Researcher: The target is the chemotaxis protein CheY from an unclassified Planctomycetota bacterium, and the binder is a 63-residue minibinder. Where do they meet?

Target sequence: MIPTRRILLADDDNALRAGVADLLLELGLEVVEAQTGLEAVEQARTRRVHAALLDLHMPECTGLEAIPLLHLAHVGLPCIVYSGALTAGLELAARQAGAFAVLSKPVNPTLLRSEILRALESGRHSQGG

Starting binder: SVREEIEKIFKVAEELNPENARRAANTLRQLLELKEEQGRSDESIIKILKMLNLVVKDVRDAQ

The predicted pose of the binder on its target:
Amino acid sequence: MIPTRRILLADDDNALRAGVADLLLELGLEVVEAQTGLEAVEQARTRRVHAALLDLHMPECTGLEAIPLLHLAHVGLPCIVYSGALTAGLELAARQAGAFAVLSKPVNPTLLRSEILRALESGRHSQGG
Amino acid sequence: SVREEIEKIFKVAEELNPENARRAANTLRQLLELKEEQGRSDESIIKILKMLNLVVKDVRDAQ
């Protein structure tokens, strides 16, 4: 029995978030959804999550601000961020905030799948699985 | 003030040890200081600081 992994998915665009959630469900993953960075951190406080997928542009608490909060709640939680307006400067800022990977919107589903799986594998080695 | 609340976060971060937790808190401090400089964000900063207090309490309670 392989334990089901849970992805924290944060995006304030309801339609995009639902489409991404469907892709994650097709991989056999559980999804915890959030519409804001603060809601994402709140969910992480009460639920075990194995990776996070965060939009950078959310109201009140951006994806960049959410990363350090999530890392305080879950040391080493792999955080993948994605943005429709990705620049080299924004990518550097995301890496400096602790992002595991940075993706452009609209994200290629094959690339998203591979990055999610890579992130989940990085956490399994630290847990000793 | 907002600046004072941000400084309290840094002091709390030093208590959390290990270094990863302290680095995450320092990163958040820098991001919040930039957010403050941009204006129209004080309410958002306060909400983020309130969430940080809850997260810190969770970490302390787990010890």

Modeller: At a mostly helical patch of the target. Leu38, Val41, Pro68, Leu69, Leu72 and Ala73 offer nonpolar surface, Arg45 and Glu65 bring charge, and a loop contributes Glu60, Cys61 and Thr62. All structures and outcomes here are computed predictions, plausible but unverified by experiment.

Researcher: What does E43K do to the starting binder?

Modeller: Binder Glu43, in helix 3, has no stable target contact. The candidate is a better predicted binder and becomes the parent, the design that further edits build on. Lys43 makes no stable contact either, though binder Leu31 now reaches target Pro68, so the benefit is presumably indirect.

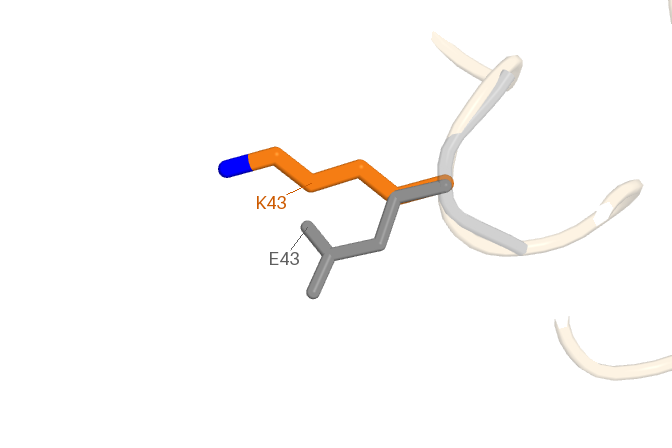
E43K, with the old side chain gray and the new one orange; target residues, blue in close-ups, are too distant to appear here. Each close-up shows one of several predicted models, with close polar atoms joined by dashes; the text follows the consensus of the predictions, so the two can differ.

Researcher: And S44R, next door?

Modeller: Binder Ser44 rests against target Glu60. The predicted effect is strongly negative. Arg44 adds a hydrogen bond to Glu60's backbone and a salt bridge to target Glu65, but binder Leu28, Leu31 and Lys35 lose their packing against target Leu69, Pro68 and Glu65, respectively. The long arginine may make its bonds at the cost of unseating helix 2.

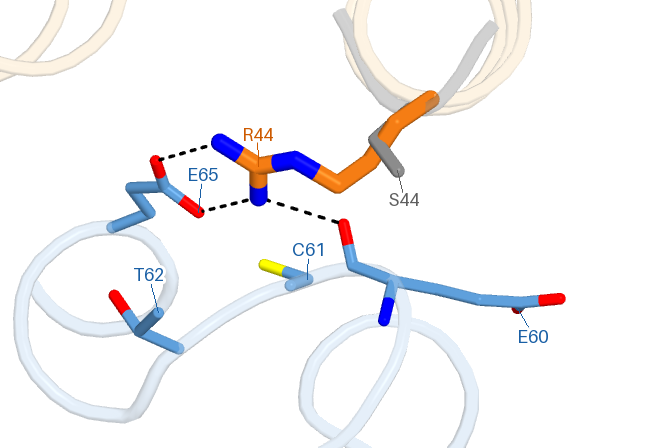
S44R beside target Glu60, Cys61, Thr62 and Glu65.

Researcher: What about A25E, in helix 2?

Modeller: Binder Ala25 only grazes target Leu72. This edit is expected to hurt badly. Glu25 finds no lasting partner, binder Asn20 moves from target Val75 to His71, and binder Leu28 and Leu31 lose target Leu69 and Pro68. That suggests a disturbance of how helix 2 sits in this particular parent.

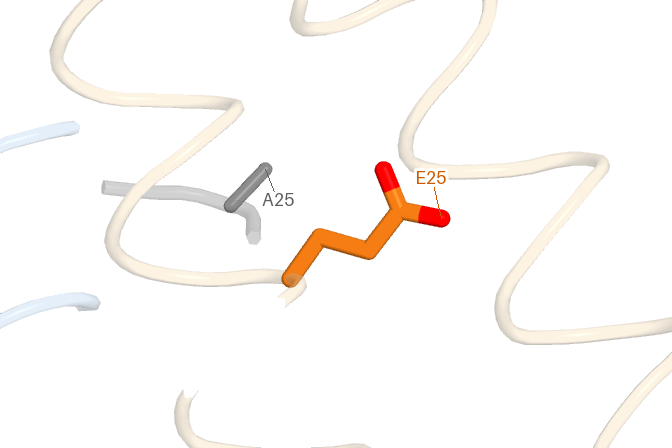
A25E, with no target residue near enough to draw.

Researcher: How does D58M fare?

Modeller: Binder Asp58, late in helix 3, forms a salt bridge with target Arg45. The candidate is a far poorer predicted binder, with no reliable placement on the target. Methionine is uncharged, so losing that pairing is a likely cause.

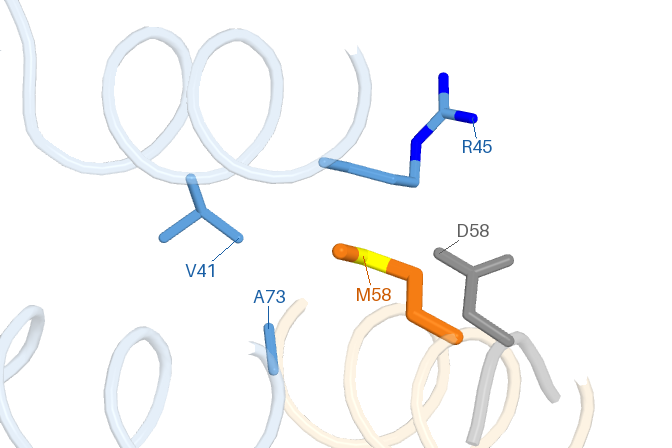
D58M with target Val41, Arg45 and Ala73.

Researcher: What happens with I48A/L54F?

Modeller: In binder helix 3, Ile48 touches target Cys61 and Leu54 lies against target Arg45. Together the edits are expected to hurt greatly, and the binding geometry becomes uncertain. Alanine could leave a cavity, or phenylalanine could crowd the arginine, but their effects cannot be separated.

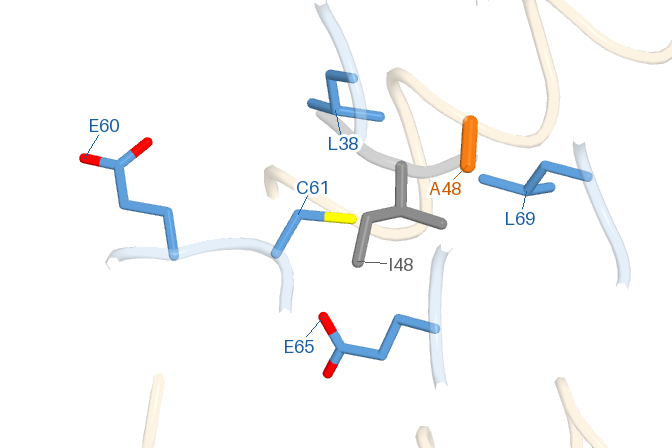
I48A among target Leu38, Glu60, Cys61, Glu65 and Leu69.

Researcher: And D58E?

Modeller: This again replaces the binder aspartate paired with target Arg45. The predicted effect is negative. Glu58 keeps the salt bridge, while binder Leu31 loses target Pro68. The setback is smaller than with methionine, suggesting that charge matters here and that aspartate's shorter reach fits best.

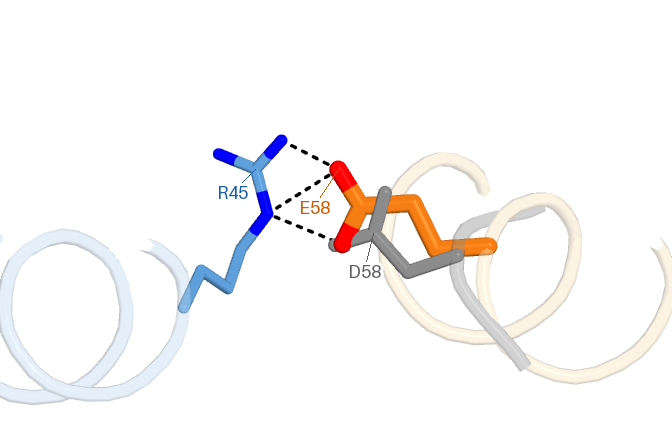
D58E next to target Arg45.

Researcher: What comes of K35D/L54E?

Modeller: Binder Lys35, in helix 2, hydrogen-bonds to the backbone of target Glu60 and pairs with Glu65, while binder Leu54 leans on target Arg45. The result is a much poorer predicted binder. Glu54 gains a salt bridge to Arg45, but Asp35 loses touch with the target, and binder Arg40 takes over the lysine's polar bonds. Binder Leu28 and Leu31 also lose some packing. An aspartate near target glutamates may be repelled, although either edit could be responsible.

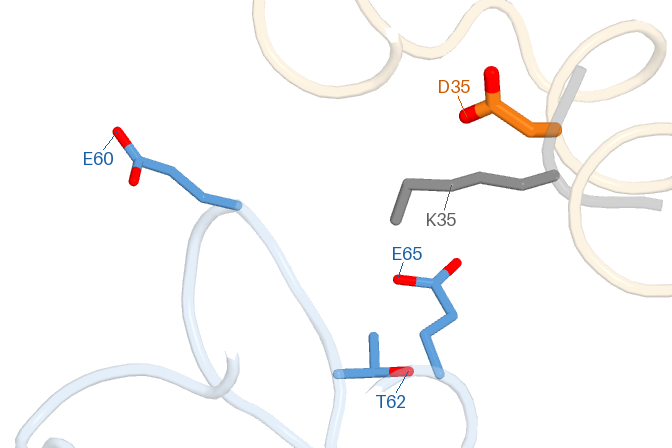
K35D with target Glu60, Thr62 and Glu65.

Researcher: How about L16M/I48H?

Modeller: Binder Leu16, in a loop, just brushes target Leu72, and binder Ile48 sits against target Cys61. The predicted effect is sharply negative, and no dependable arrangement of the complex emerges. Histidine's polar ring may fit badly where isoleucine was, though a contribution from Met16 cannot be excluded.

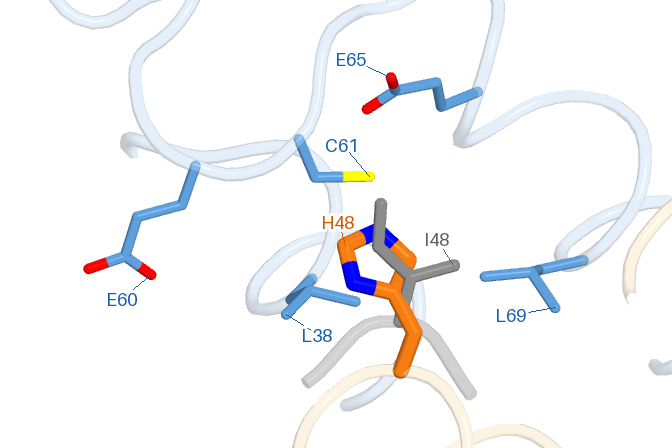
I48H among target Leu38, Glu60, Cys61, Glu65 and Leu69.

Researcher: What does L31A do?

Modeller: Binder Leu31, in helix 2, lies across target Glu65 and Pro68. Shortening it is expected to hurt considerably. Ala31 reaches only Glu65, binder Thr27 and Leu28 lose target Ala97 and Pro68, and binder Asn20 and Arg23 form hydrogen bonds to target His71. Leucine's size and shape probably help seat the whole helix.

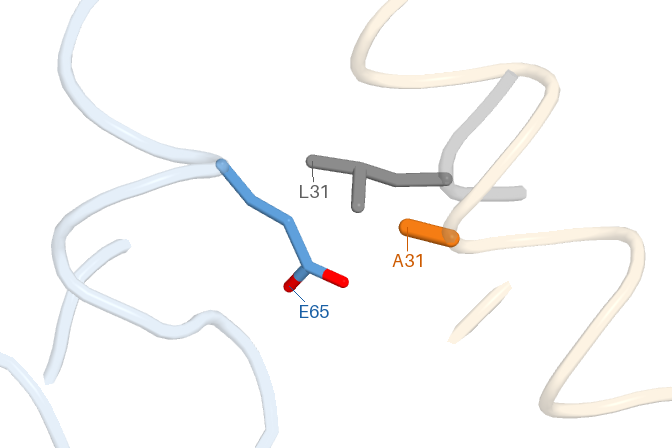
L31A near target Glu65, with the old binder superimposed on the new pose.

Researcher: And I48N by itself?

Modeller: It replaces the binder isoleucine touching target Cys61, and gives a far poorer predicted binder. Its position on the target is too uncertain to assign contacts. Asparagine is roughly similar in size but polar, so this spot seems to need nonpolar bulk, which also fits the candidates carrying alanine and histidine.

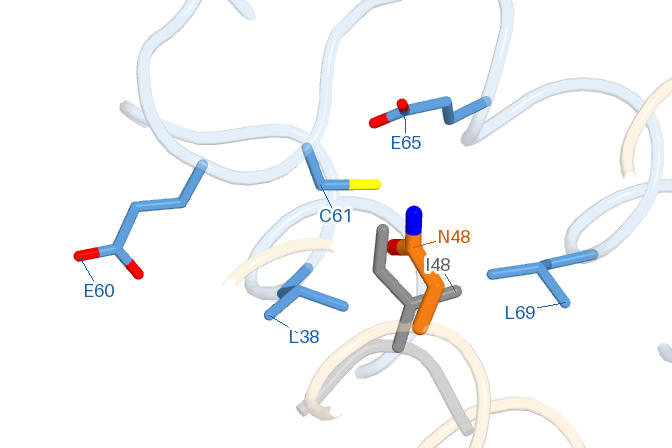
I48N with target Leu38, Glu60, Cys61, Glu65 and Leu69.

Researcher: What about L32R/E36V?

Modeller: Neither Leu32 nor Glu36, both in binder helix 2, contacts the target consistently. The predicted effect is positive, and both edits join E43K in the parent. The new side chains also lack stable contacts. Elsewhere, binder Arg23 now lies against target Leu72 and hydrogen-bonds to the backbones of His71 and Leu72, while binder Asn20 and Ala24 give up their packing. The helix may settle differently, but neither edit can be credited alone.

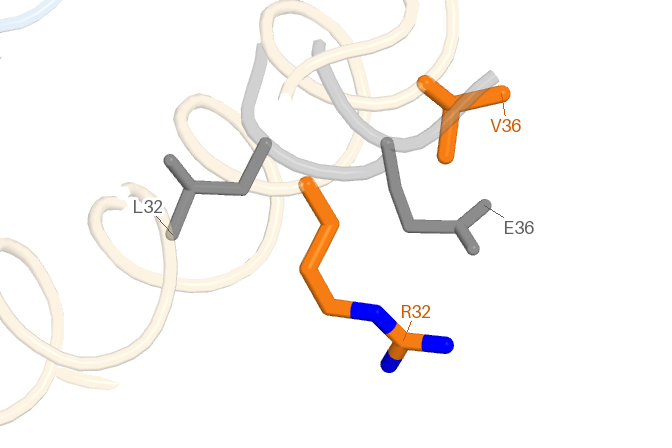
L32R/E36V, with no target residue within drawing range.

Researcher: How does A25E/V55I compare with that parent?

Modeller: Binder Ala25 now has no persistent contact, while Val55, in helix 3, touches target Arg45, Leu72 and Ala73. Predicted binding is essentially unchanged, so the parent stays. Ile55 additionally reaches target Val41 and Leu69, binder Lys47 picks up target Leu38, and Glu25 has no partner. Either this parent tolerates A25E better than the earlier one, or V55I offsets its cost.

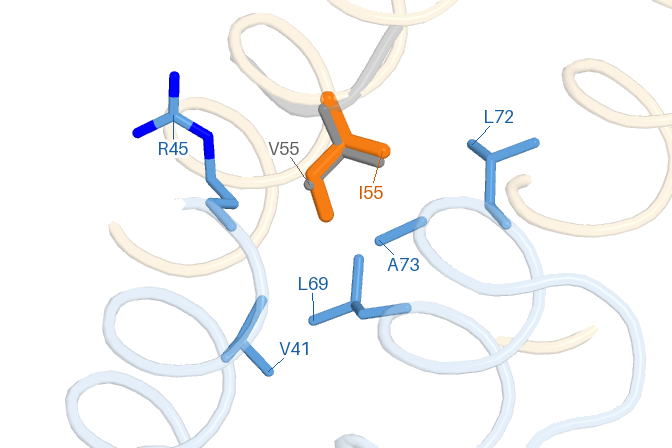
V55I with target Val41, Arg45, Leu69, Leu72 and Ala73.

Researcher: And N53L?

Modeller: Binder Asn53, in helix 3, has no regular partner on the target. The edit is expected neither to help nor to hurt appreciably, and is not kept. Leu53 has no partner either, so the added nonpolar surface probably goes unused.

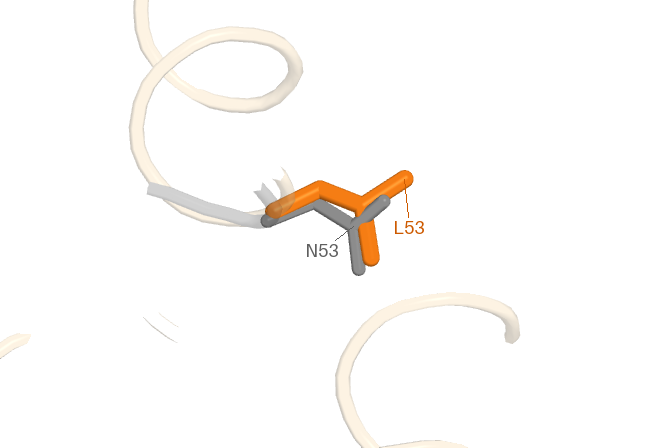
N53L, with no target residue close enough to show.

Researcher: What happens with L31Y?

Modeller: In the current parent, binder Leu31 nestles against target Glu65, Pro68 and Leu69. The candidate is a much poorer predicted binder and has no trustworthy docked position. Tyrosine's rigid ring is probably too large. Taken with alanine, it suggests a space suited to a medium-sized aliphatic side chain.

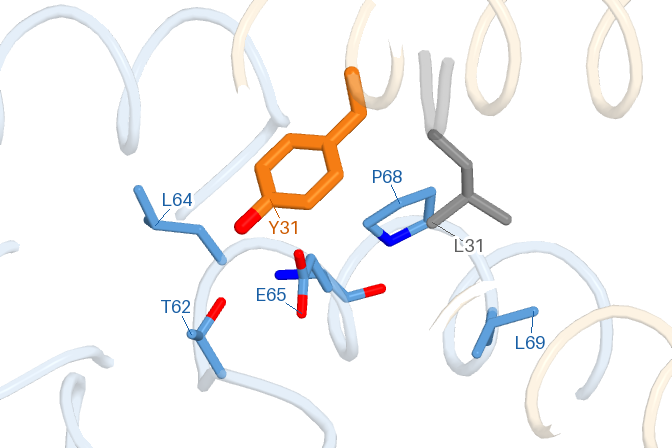
L31Y overlaid on the parent's pose, with target Thr62, Leu64, Glu65, Pro68 and Leu69.

Researcher: What does V55I do alone?

Modeller: Binder Val55 contacts target Arg45, Leu72 and Ala73. The predicted effect is about neutral, and valine stays. Isoleucine again adds target Val41 and Leu69, so extra contacts need not improve a design. It also suggests that the earlier tolerance of A25E comes from the changed parent, with little compensation from Ile55.

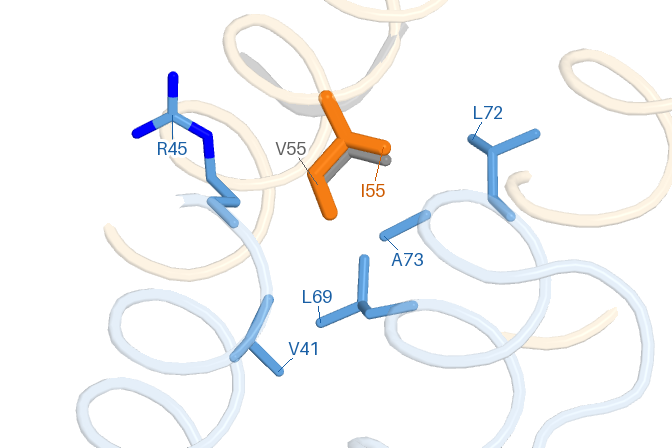
V55I alone, amid target Val41, Arg45, Leu69, Leu72 and Ala73.

Researcher: How does I45F fare?

Modeller: Binder Ile45, in helix 3, makes no sustained target contact. The edit is expected to help and is carried into the parent. Phe45 also stays out of the interface, but binder Gln38 gains a hydrogen bond to target Thr62. The ring might adjust packing within the binder, though the contacts do not establish that.

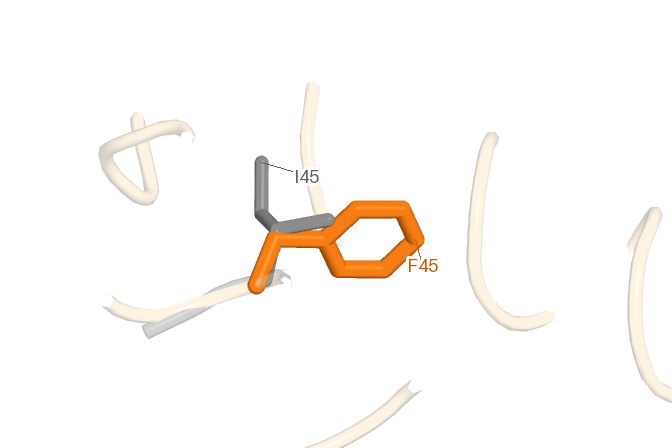
I45F, with no target residue near enough to appear.

Researcher: And L52N?

Modeller: Binder Leu52, in helix 3, meets target Leu69. The predicted effect is heavily negative, leaving the binder without a well-defined placement. Asparagine probably removes a snug hydrophobic contact and puts an amide where it has little to hydrogen-bond with.

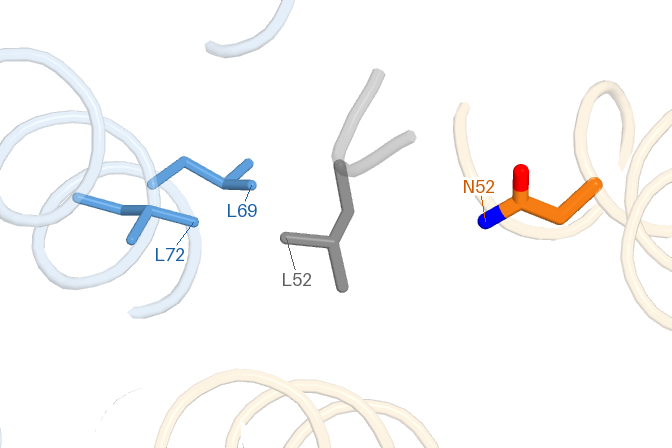
L52N overlaid on the parent's pose, beside target Leu69 and Leu72.

Researcher: Which design is best overall?

Modeller: The one carrying L32R/E36V/E43K/I45F. It is a far better predicted binder than the start, with a confidently modelled interface.

Its sequence is: SVREEIEKIFKVAEELNPENARRAANTLRQLRELKVEQGRSDKSFIKILKMLNLVVKDVRDAQ

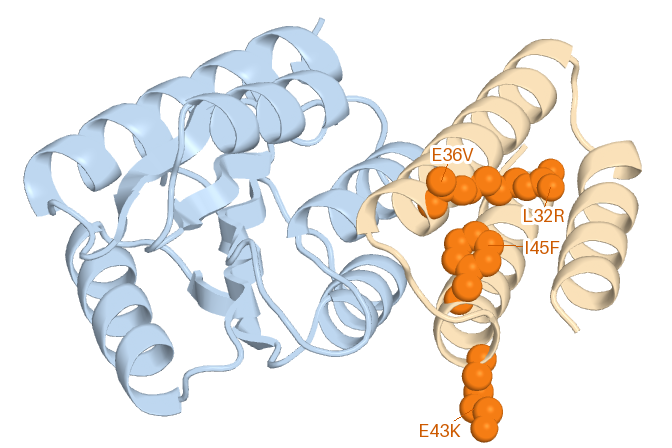
The whole final complex, with the target pale blue, the binder pale orange and side chains that differ from the start as orange spheres.

Researcher: So what does this target want from a binder?

Modeller: The predictions favor a closely fitted nonpolar center presented by two helices. The clearest cases are binder Leu31 against target Glu65, Pro68 and Leu69, binder Ile48 against target Cys61 and Glu65, and binder Leu52 against target Leu69. Binder position 55 accepts valine or isoleucine. Binder Met51 covers target Leu38, Val41 and Glu42, although no edit tests it.

Around that center, they favor complementary charges and hydrogen bonds. Binder position 58 prefers aspartate opposite target Arg45. In the final model, binder Arg40 and Lys47 pair with target Glu65 and Glu60, binder Arg23 holds the target backbone at His71 and Leu72, and binder Gln38 bonds to target Thr62.

They disfavor shrinking or enlarging binder Leu31, making positions 48 or 52 polar, removing the charge at 58, and gaining a salt bridge at the expense of existing packing. Every retained edit lies at a position without stable target contact, so the predictions favor preserving the central side chains while varying the residues that may influence how the helices sit.